The binder covers a largely helical patch on a tyrosine-type recombinase/integrase from Microcoleaceae, together with the loops bordering it. The binder is a nanobody, and all three of its CDR loops reach this surface.

Target sequence: MVNCRGGRLTNLELRDREYLLESEITRLLTATKANKDSFLATRNYLIILLSYRHGLRISELIGLKWEQVELEEARIHIKRLKGSNSGVHPMAADECRYCSKLRSRQPTKSPWIFTSRTGLALTRDGVTKALAAVCAIAKLEIPFHHHMLRHSCGYALAAKGTDTRLIQEYLGHREIKHTVVYTALDPARFKTLWEK

Starting nanobody: QVQLQESGGGLVQAGGSLRLSCTYSGQTSSIIFLGWFRQAPGKERETVATIAVVSGATQYADAVKGRFTISRDNAKDTVYLEMNSLKPEDTAVYYCASIRLGRSSELKYNWGQGTQVTVSS

Co-folded model of the target and the binder:
Amino acid sequence: MVNCRGGRLTNLELRDREYLLESEITRLLTATKANKDSFLATRNYLIILLSYRHGLRISELIGLKWEQVELEEARIHIKRLKGSNSGVHPMAADECRYCSKLRSRQPTKSPWIFTSRTGLALTRDGVTKALAAVCAIAKLEIPFHHHMLRHSCGYALAAKGTDTRLIQEYLGHREIKHTVVYTALDPARFKTLWEK
Amino acid sequence: QVQLQESGGGLVQAGGSLRLSCTYSGQTSSIIFLGWFRQAPGKERETVATIAVVSGATQYADAVKGRFTISRDNAKDTVYLEMNSLKPEDTAVYYCASIRLGRSSELKYNWGQGTQVTVSS
Repeated sequence: MVNCRGGRLTNLELRDREYLLESEITRLLTATKANKDSFLATRNYLIILLSYRHGLRISELIGLKWEQVELEEARIHIKRLKGSNSGVHPMAADECRYCSKLRSRQPTKSPWIFTSRTGLALTRDGVTKALAAVCAIAKLEIPFHHHMLRHSCGYALAAKGTDTRLIQEYLGHREIKHTVVYTALDPARFKTLWEK
Repeated sequence: QVQLQESGGGLVQAGGSLRLSCTYSGQTSSIIFLGWFRQAPGKERETVATIAVVSGATQYADAVKGRFTISRDNAKDTVYLEMNSLKPEDTAVYYCASIRLGRSSELKYNWGQGTQVTVSS
């Protein structure tokens, strides 16, 4: 694990925090705008934004396809890894706007949302390299890697006092106890999670 | 690792009140929620109430809303459950738990040993 400056962290620094504060997310998002290539800037912004807002693992992120996004209804269909529950999440206005921007700026048509300039789906290494470049500009005080964005989602929802069952459902985890009556997953239940 | 110890259970008449206490210790910096859960014989363990560590926001099961109150004393590392207007249906072993996020961002629970609450009619 490396920090945004590319150096190794001490053992104490590695143990301090494994999630980002909202202000640190904002610093990463702002740092993407330093890229002079508008496609890459928009792509890297959306990588961070969607991973954070929807608690995406890197494998879930790189597999995202445009068919999963319903911009007119402001919904995204999240396909989770085997062993986790897939679901439908509402999208905020900024997420919809950046999806539209990215689609218009992609130099090559592709079914995947996150691609290289040639239209190939990004690999895990491709995401890691893109985010390392952003991290070098953002100069966060703690290490950053993509995994932390999903952790940051969970911590942000918990900090707001979101119902623990709703957090589990949103992140795609199965309920540990069956005492909660399962209602059909309804994206409207998630609608207010990221509102002020 | 977090250790939790409940106290305050007992036998009470319907309509009565009890206050449960739970002290917690150990690696507490990672806790995101504290909560009370209960398990009646032959039934699965269910959430009663939770409190978010950062905001102090509380959540309650529908069956206990307006009757039970969760609170926390940070100075004593103690979480409480005030139970009023108790009903025979509230009879259960009550467990305190701490909740953290695991490596896959799943909710991980550490449980106390439980305290029996019995509400007679």

All structures and binding effects here come from computed models of the complex, not from measurements. Each step alters the incumbent, the best design so far.

In CDR3, the binder's S105 rests against target R150 and hydrogen-bonds to H151 and, through its backbone, to H173. What does S105A do?

Predicted affinity is higher, and this variant becomes the incumbent. A105 keeps the R150 and H173 contacts and packs against H151 instead of bonding to it, which suggests that a small nonpolar group suits this spot.

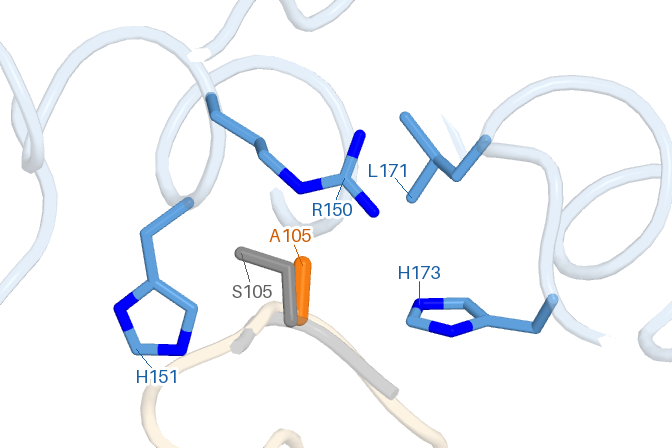
S105A is shown with the old side chain gray, the new one orange, and target R150, H151, L171 and H173 blue. Here and below, any dashes link polar atoms that lie close in one sampled model; some don't hold up in repeat predictions, and the text doesn't count them.

Next door, the binder's S104 makes backbone hydrogen bonds to target R150 and H173. Does S104Q matter?

Predicted binding is essentially unchanged, so serine stays. Glutamine keeps both bonds, and its longer side chain apparently adds nothing.

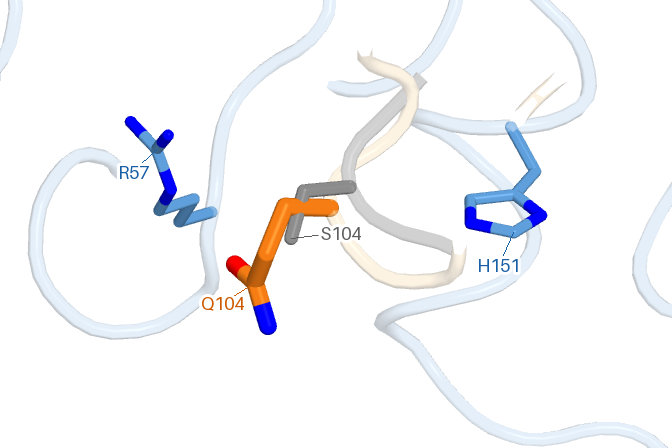
S104Q appears beside target R57 and H151.

The binder's I32, in CDR1, lies against target Y155 and A158, while E106, in CDR3, meets target H173 through packing and a backbone hydrogen bond. How do I32F and E106D fare together?

Computed binding goes down sharply, and the pair is dropped. No reliable pose emerges. The rigid ring may fit poorly, or the shorter acid may disturb CDR3, but their effects cannot be separated.

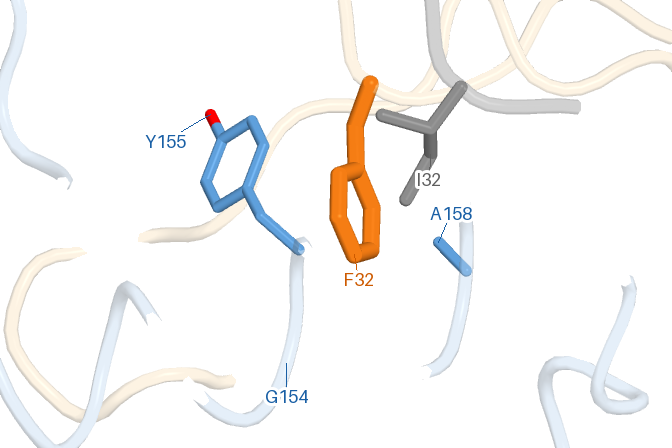
I32F is drawn with target G154, Y155 and A158.

In CDR2, S55 hydrogen-bonds to the backbone of target A159. What follows from S55V?

The variant is predicted to bind worse and is set aside. Valine finds no lasting contact, the pose shifts, and binder F33 loses target G161. A branched side chain that cannot hydrogen-bond may sit awkwardly beside this stretch of backbone.

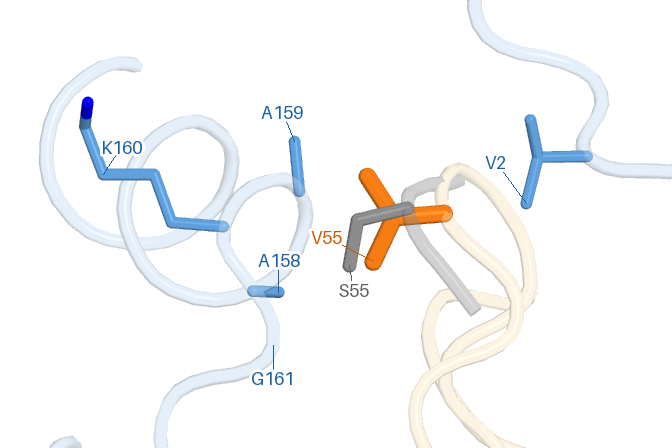
S55V is shown near target A158, A159, K160 and G161.

L107, in CDR3, nestles against target T164 and Q168. What is the effect of L107E?

Predicted affinity is far lower, so leucine remains. The complex cannot be modelled with confidence, plausibly because partly burying a charge is costly.

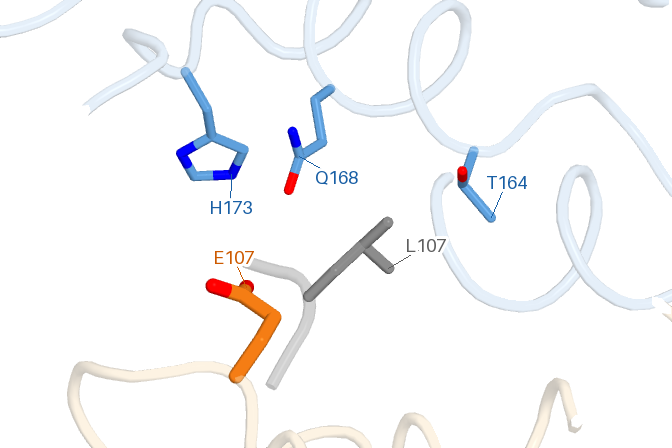
L107E, laid onto the earlier design's pose, appears with target T164, Q168 and H173.

What if that same leucine, against target T164 and Q168, undergoes the replacement L107T?

Predicted binding is again greatly reduced, with no dependable pose, and the incumbent stands. Since threonine is neutral, the likelier explanation for both results is the loss of leucine's nonpolar bulk.

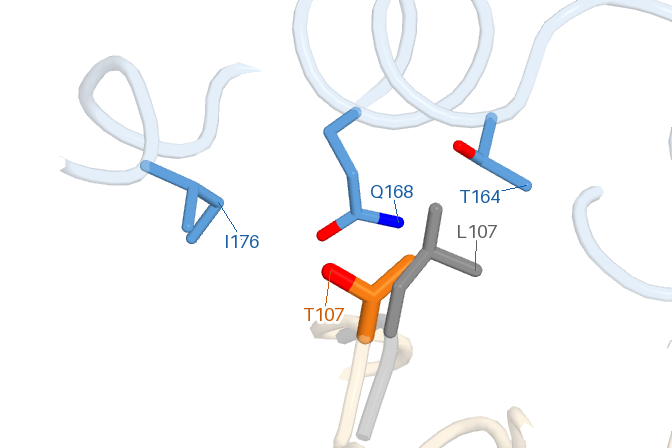
L107T is drawn beside target T164, Q168 and I176.

Binder S55 bonds to the backbone of target A159, while Y109, in CDR3, only grazes target T164. What comes of combining S55K and Y109A?

This step is predicted to diminish binding and is not kept. The nanobody adopts a different pose, with K55 just brushing target L21 and A109 lacking a steady partner. Either replacement could be responsible.

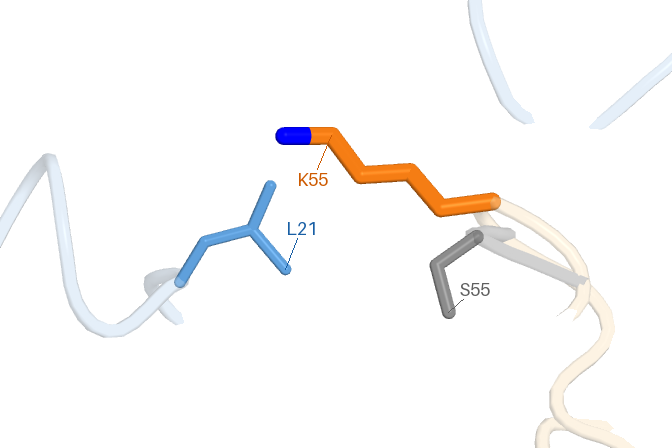
S55K appears near target L21, with the old binder laid onto the new pose.

I99, in CDR3, makes only faint contact with target T164. How does I99Y turn out?

Computed binding goes down steeply, and isoleucine is retained. With no trustworthy pose to inspect, one can only infer that there is little room for a ring here.

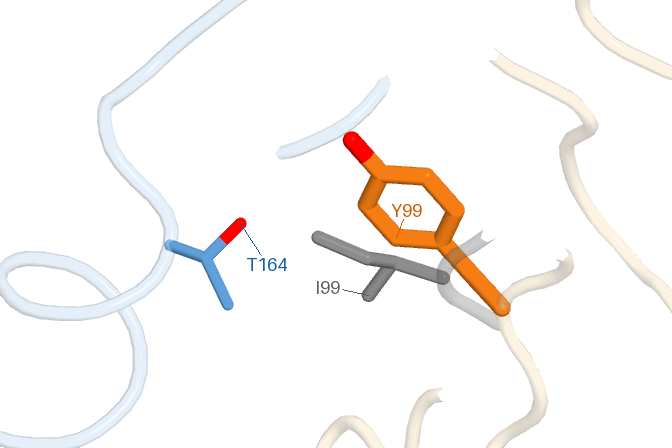
I99Y is shown next to target T164.

F33, in CDR1, sits among target A158, G161, T164 and I167. What happens with F33W?

The nanobody is predicted to bind far worse, so F33 stays. No convincing pose is found. This niche, lined partly by small residues, may be too tight for tryptophan's double ring.

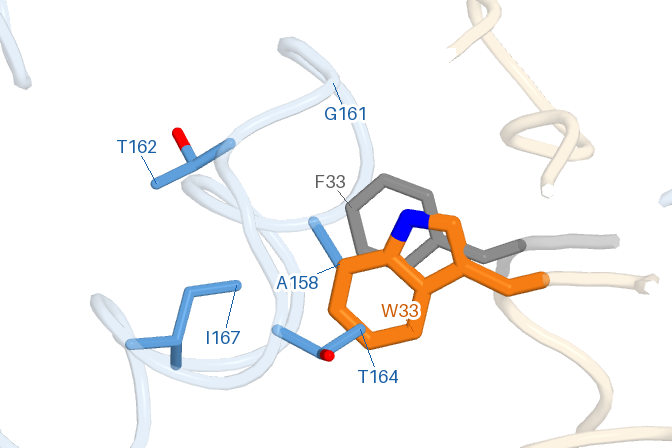
F33W is drawn among target A158, G161, T162, T164 and I167.

A52, in CDR2, lightly touches target A158, A159 and G161, and binder Y109 skims target T164. Where do A52Q and Y109S lead?

Predicted affinity is much lower, and neither is carried forward. The binder's placement becomes uncertain. Glutamine might crowd the target's backbone, though removing the tyrosine could also contribute.

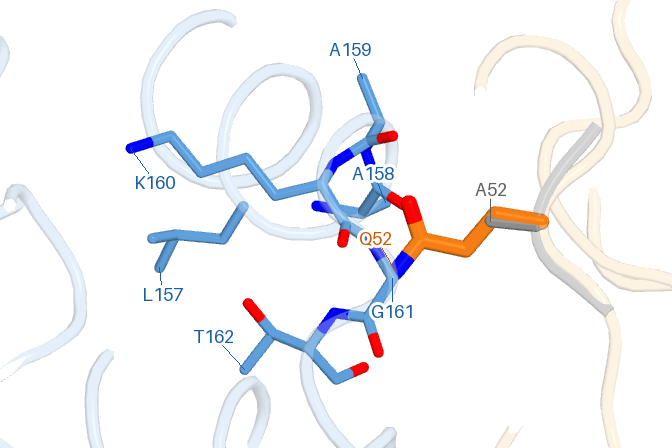
A52Q, laid onto the earlier design's pose, is shown with target L157 through T162.

Binder E106 leans on target H173 and bonds to it through the backbone. What does E106Q change?

Computed binding stays about level, and the incumbent holds. Q106 still packs against H173 but loses the hydrogen bond, so neither that bond nor the charge seems essential.

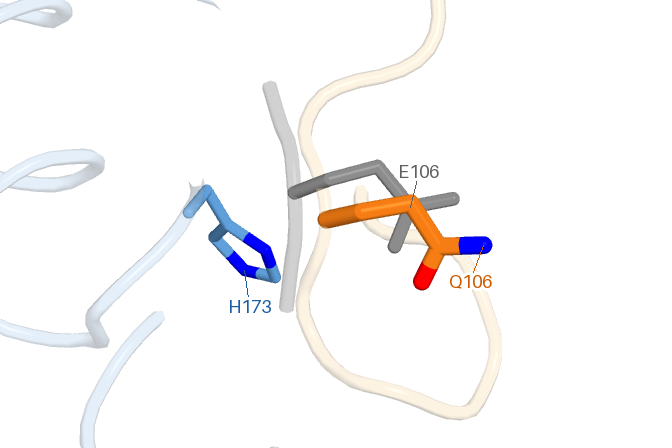
E106Q appears beside target H173.

Binder I32 contacts target Y155 and A158. How does the replacement I32M perform?

It is predicted to boost binding greatly and joins the incumbent. Methionine touches the same two residues, but the pose shifts. Binder S30 gains a backbone hydrogen bond to target Y155, and binder V54 and S55 gain packing on target Y19 and A159, respectively. Meanwhile, binder F33 leaves target G161, and A105 leaves target H151. A flexible, unbranched nonpolar chain may let CDR1 and CDR2 settle more closely.

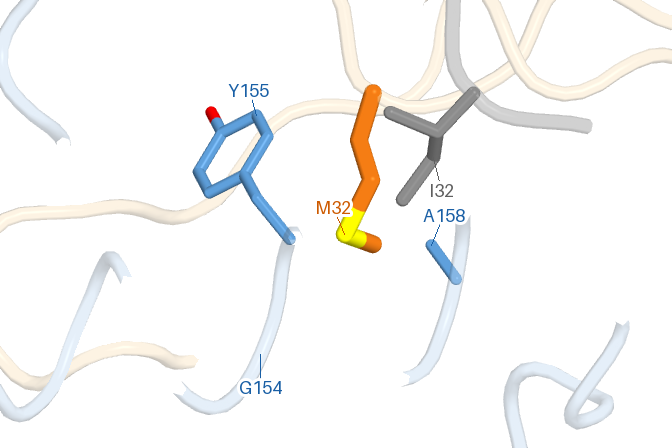
I32M is drawn with target G154, Y155 and A158.

Binder S55 now both packs and hydrogen-bonds at target A159, while S104 holds target R150 and H173 through its backbone. What do S55G and S104D do together?

Predicted binding is improved, and both enter the incumbent. G55 has no stable contact, but D104 keeps the backbone bonds and adds salt bridges to target R57 and R150. Binder R103 also gains a backbone bond to target H151. Charge pairing is the likely benefit, consistent with neutral glutamine making no difference, although this step does not isolate it.

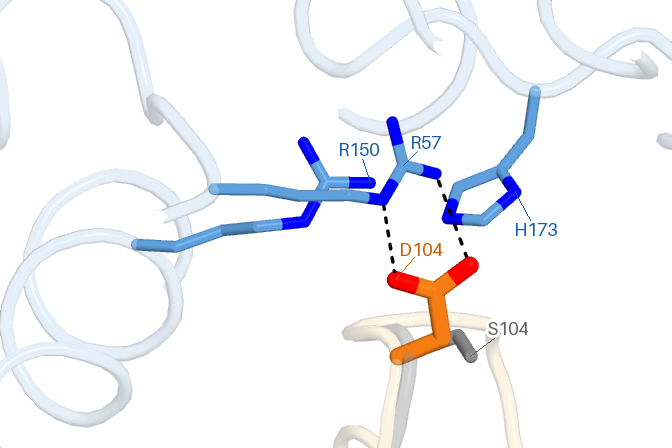
S104D is shown with target R57, R150 and H173.

Binder M32 lies on target Y155 and A158, and D104 pairs with target R57 and R150. What results from M32L with D104S?

Computed binding goes down, so the incumbent is kept. L32 touches the same partners, but the salt bridges vanish. Backbone bonds from binder L101 to target Y155 and from R103 to target H151 go too, while binder A52 gains packing on target A158. The lost charge probably matters, but leucine may share the responsibility.

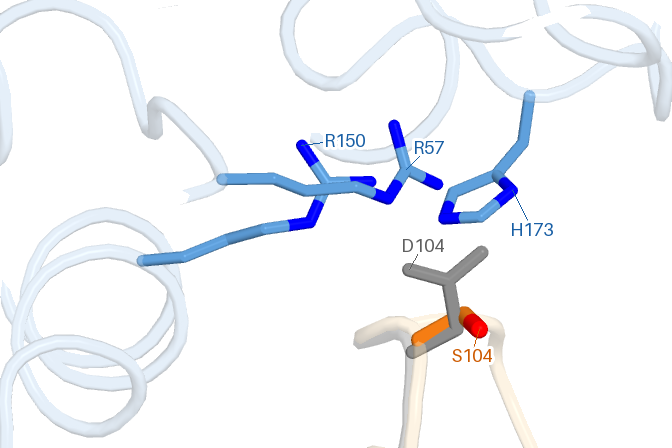
D104S appears with target R57, R150 and H173.

In the incumbent, Y109 hydrogen-bonds to target Y182. Does Y109R make a difference?

Predicted affinity is about the same, and tyrosine stays. R109 merely grazes target T164, while binder Q59 gains a bond to the backbone of target T162 and I99 packs against target T164. These gains may offset the lost bond.

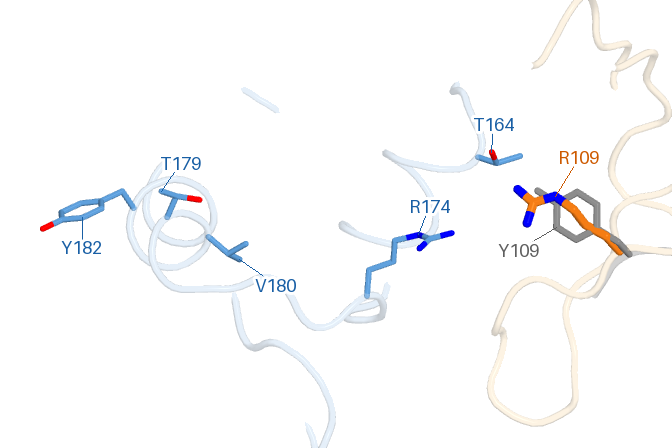
Y109R is drawn near target T164, R174, T179, V180 and Y182.

With binder M32 resting on target Y155 and A158, what does M32S bring?

This variant is predicted to bind much worse and is discarded. S32 reaches only Y155, and the pose shifts. Binder F33 trades target T164 and I167 for Y155 and A159, and binder S30 loses its bond to Y155. A new salt bridge from binder E44 to target R165 evidently does not compensate. Serine seems too small and polar to keep CDR1 seated.

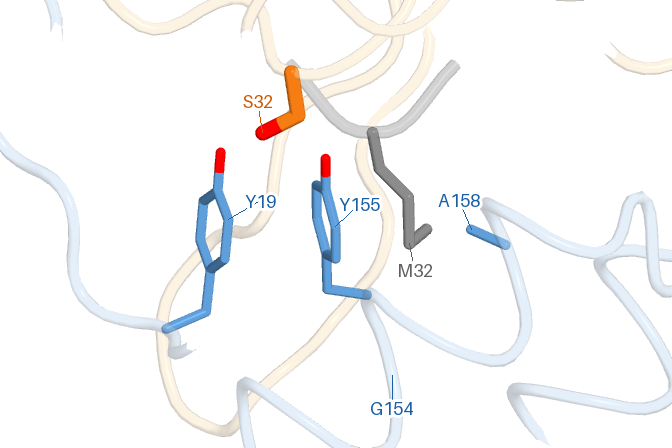
M32S is shown among target Y19, G154, Y155 and A158.

Binder I99 still scarcely reaches target T164. How does I99H compare?

Predicted binding is reduced, and the replacement is rejected. Histidine's contact is just as faint, and binder L107 loses its packing on T164, although Q59 gains a bond to the backbone of target T162. As with tyrosine, a ring here may unsettle its neighbours.

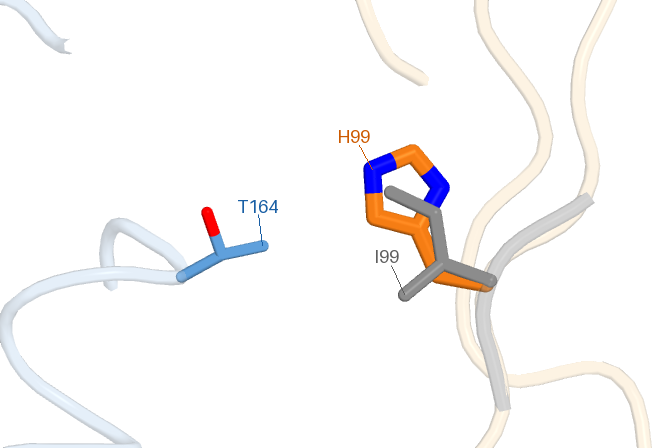
I99H appears next to target T164.

The best design overall carries I32M, S55G, S104D and S105A. It is predicted to bind far better than the starting nanobody, with a confidently modelled interface.

Final sequence: QVQLQESGGGLVQAGGSLRLSCTYSGQTSSIMFLGWFRQAPGKERETVATIAVVGGATQYADAVKGRFTISRDNAKDTVYLEMNSLKPEDTAVYYCASIRLGRDAELKYNWGQGTQVTVSS

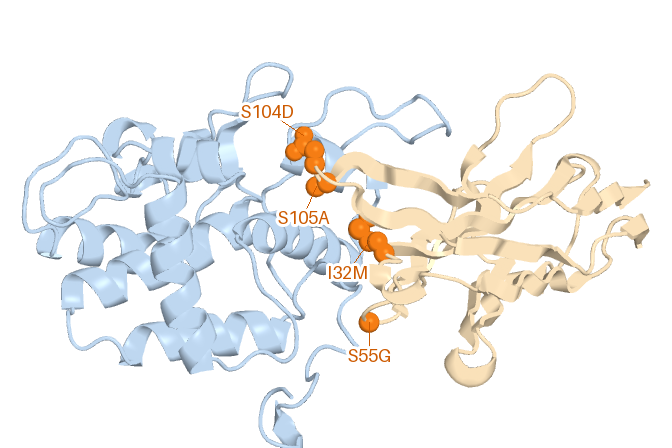
The whole final complex shows the target in pale blue, the binder in pale orange, and the side chains that differ from the start as orange spheres.

The predictions favor a binder that lays well-sized nonpolar side chains on this target's helices: methionine at 32 against Y155 and A158, phenylalanine at 33 against A158, T164 and I167, and leucine at 107 against T164 and Q168. Binder V54 and L101 add packing, though neither is varied. CDR3 supplies backbone hydrogen bonds to target R150, H151, Q168 and H173. Within that loop, the models prefer a small alanine at 105 and an aspartate at 104 facing target R57 and R150, the latter tested only alongside glycine at 55.

Binder positions 106 and 109 look more tolerant, accepting glutamine and arginine respectively. The predictions argue against polar or charged replacements at 107, serine at 32, tryptophan at 33, rings at 99 and valine at 55. Phenylalanine or leucine at 32, glutamine at 52 and lysine at 55 are less certain liabilities, since each appears only with a second replacement.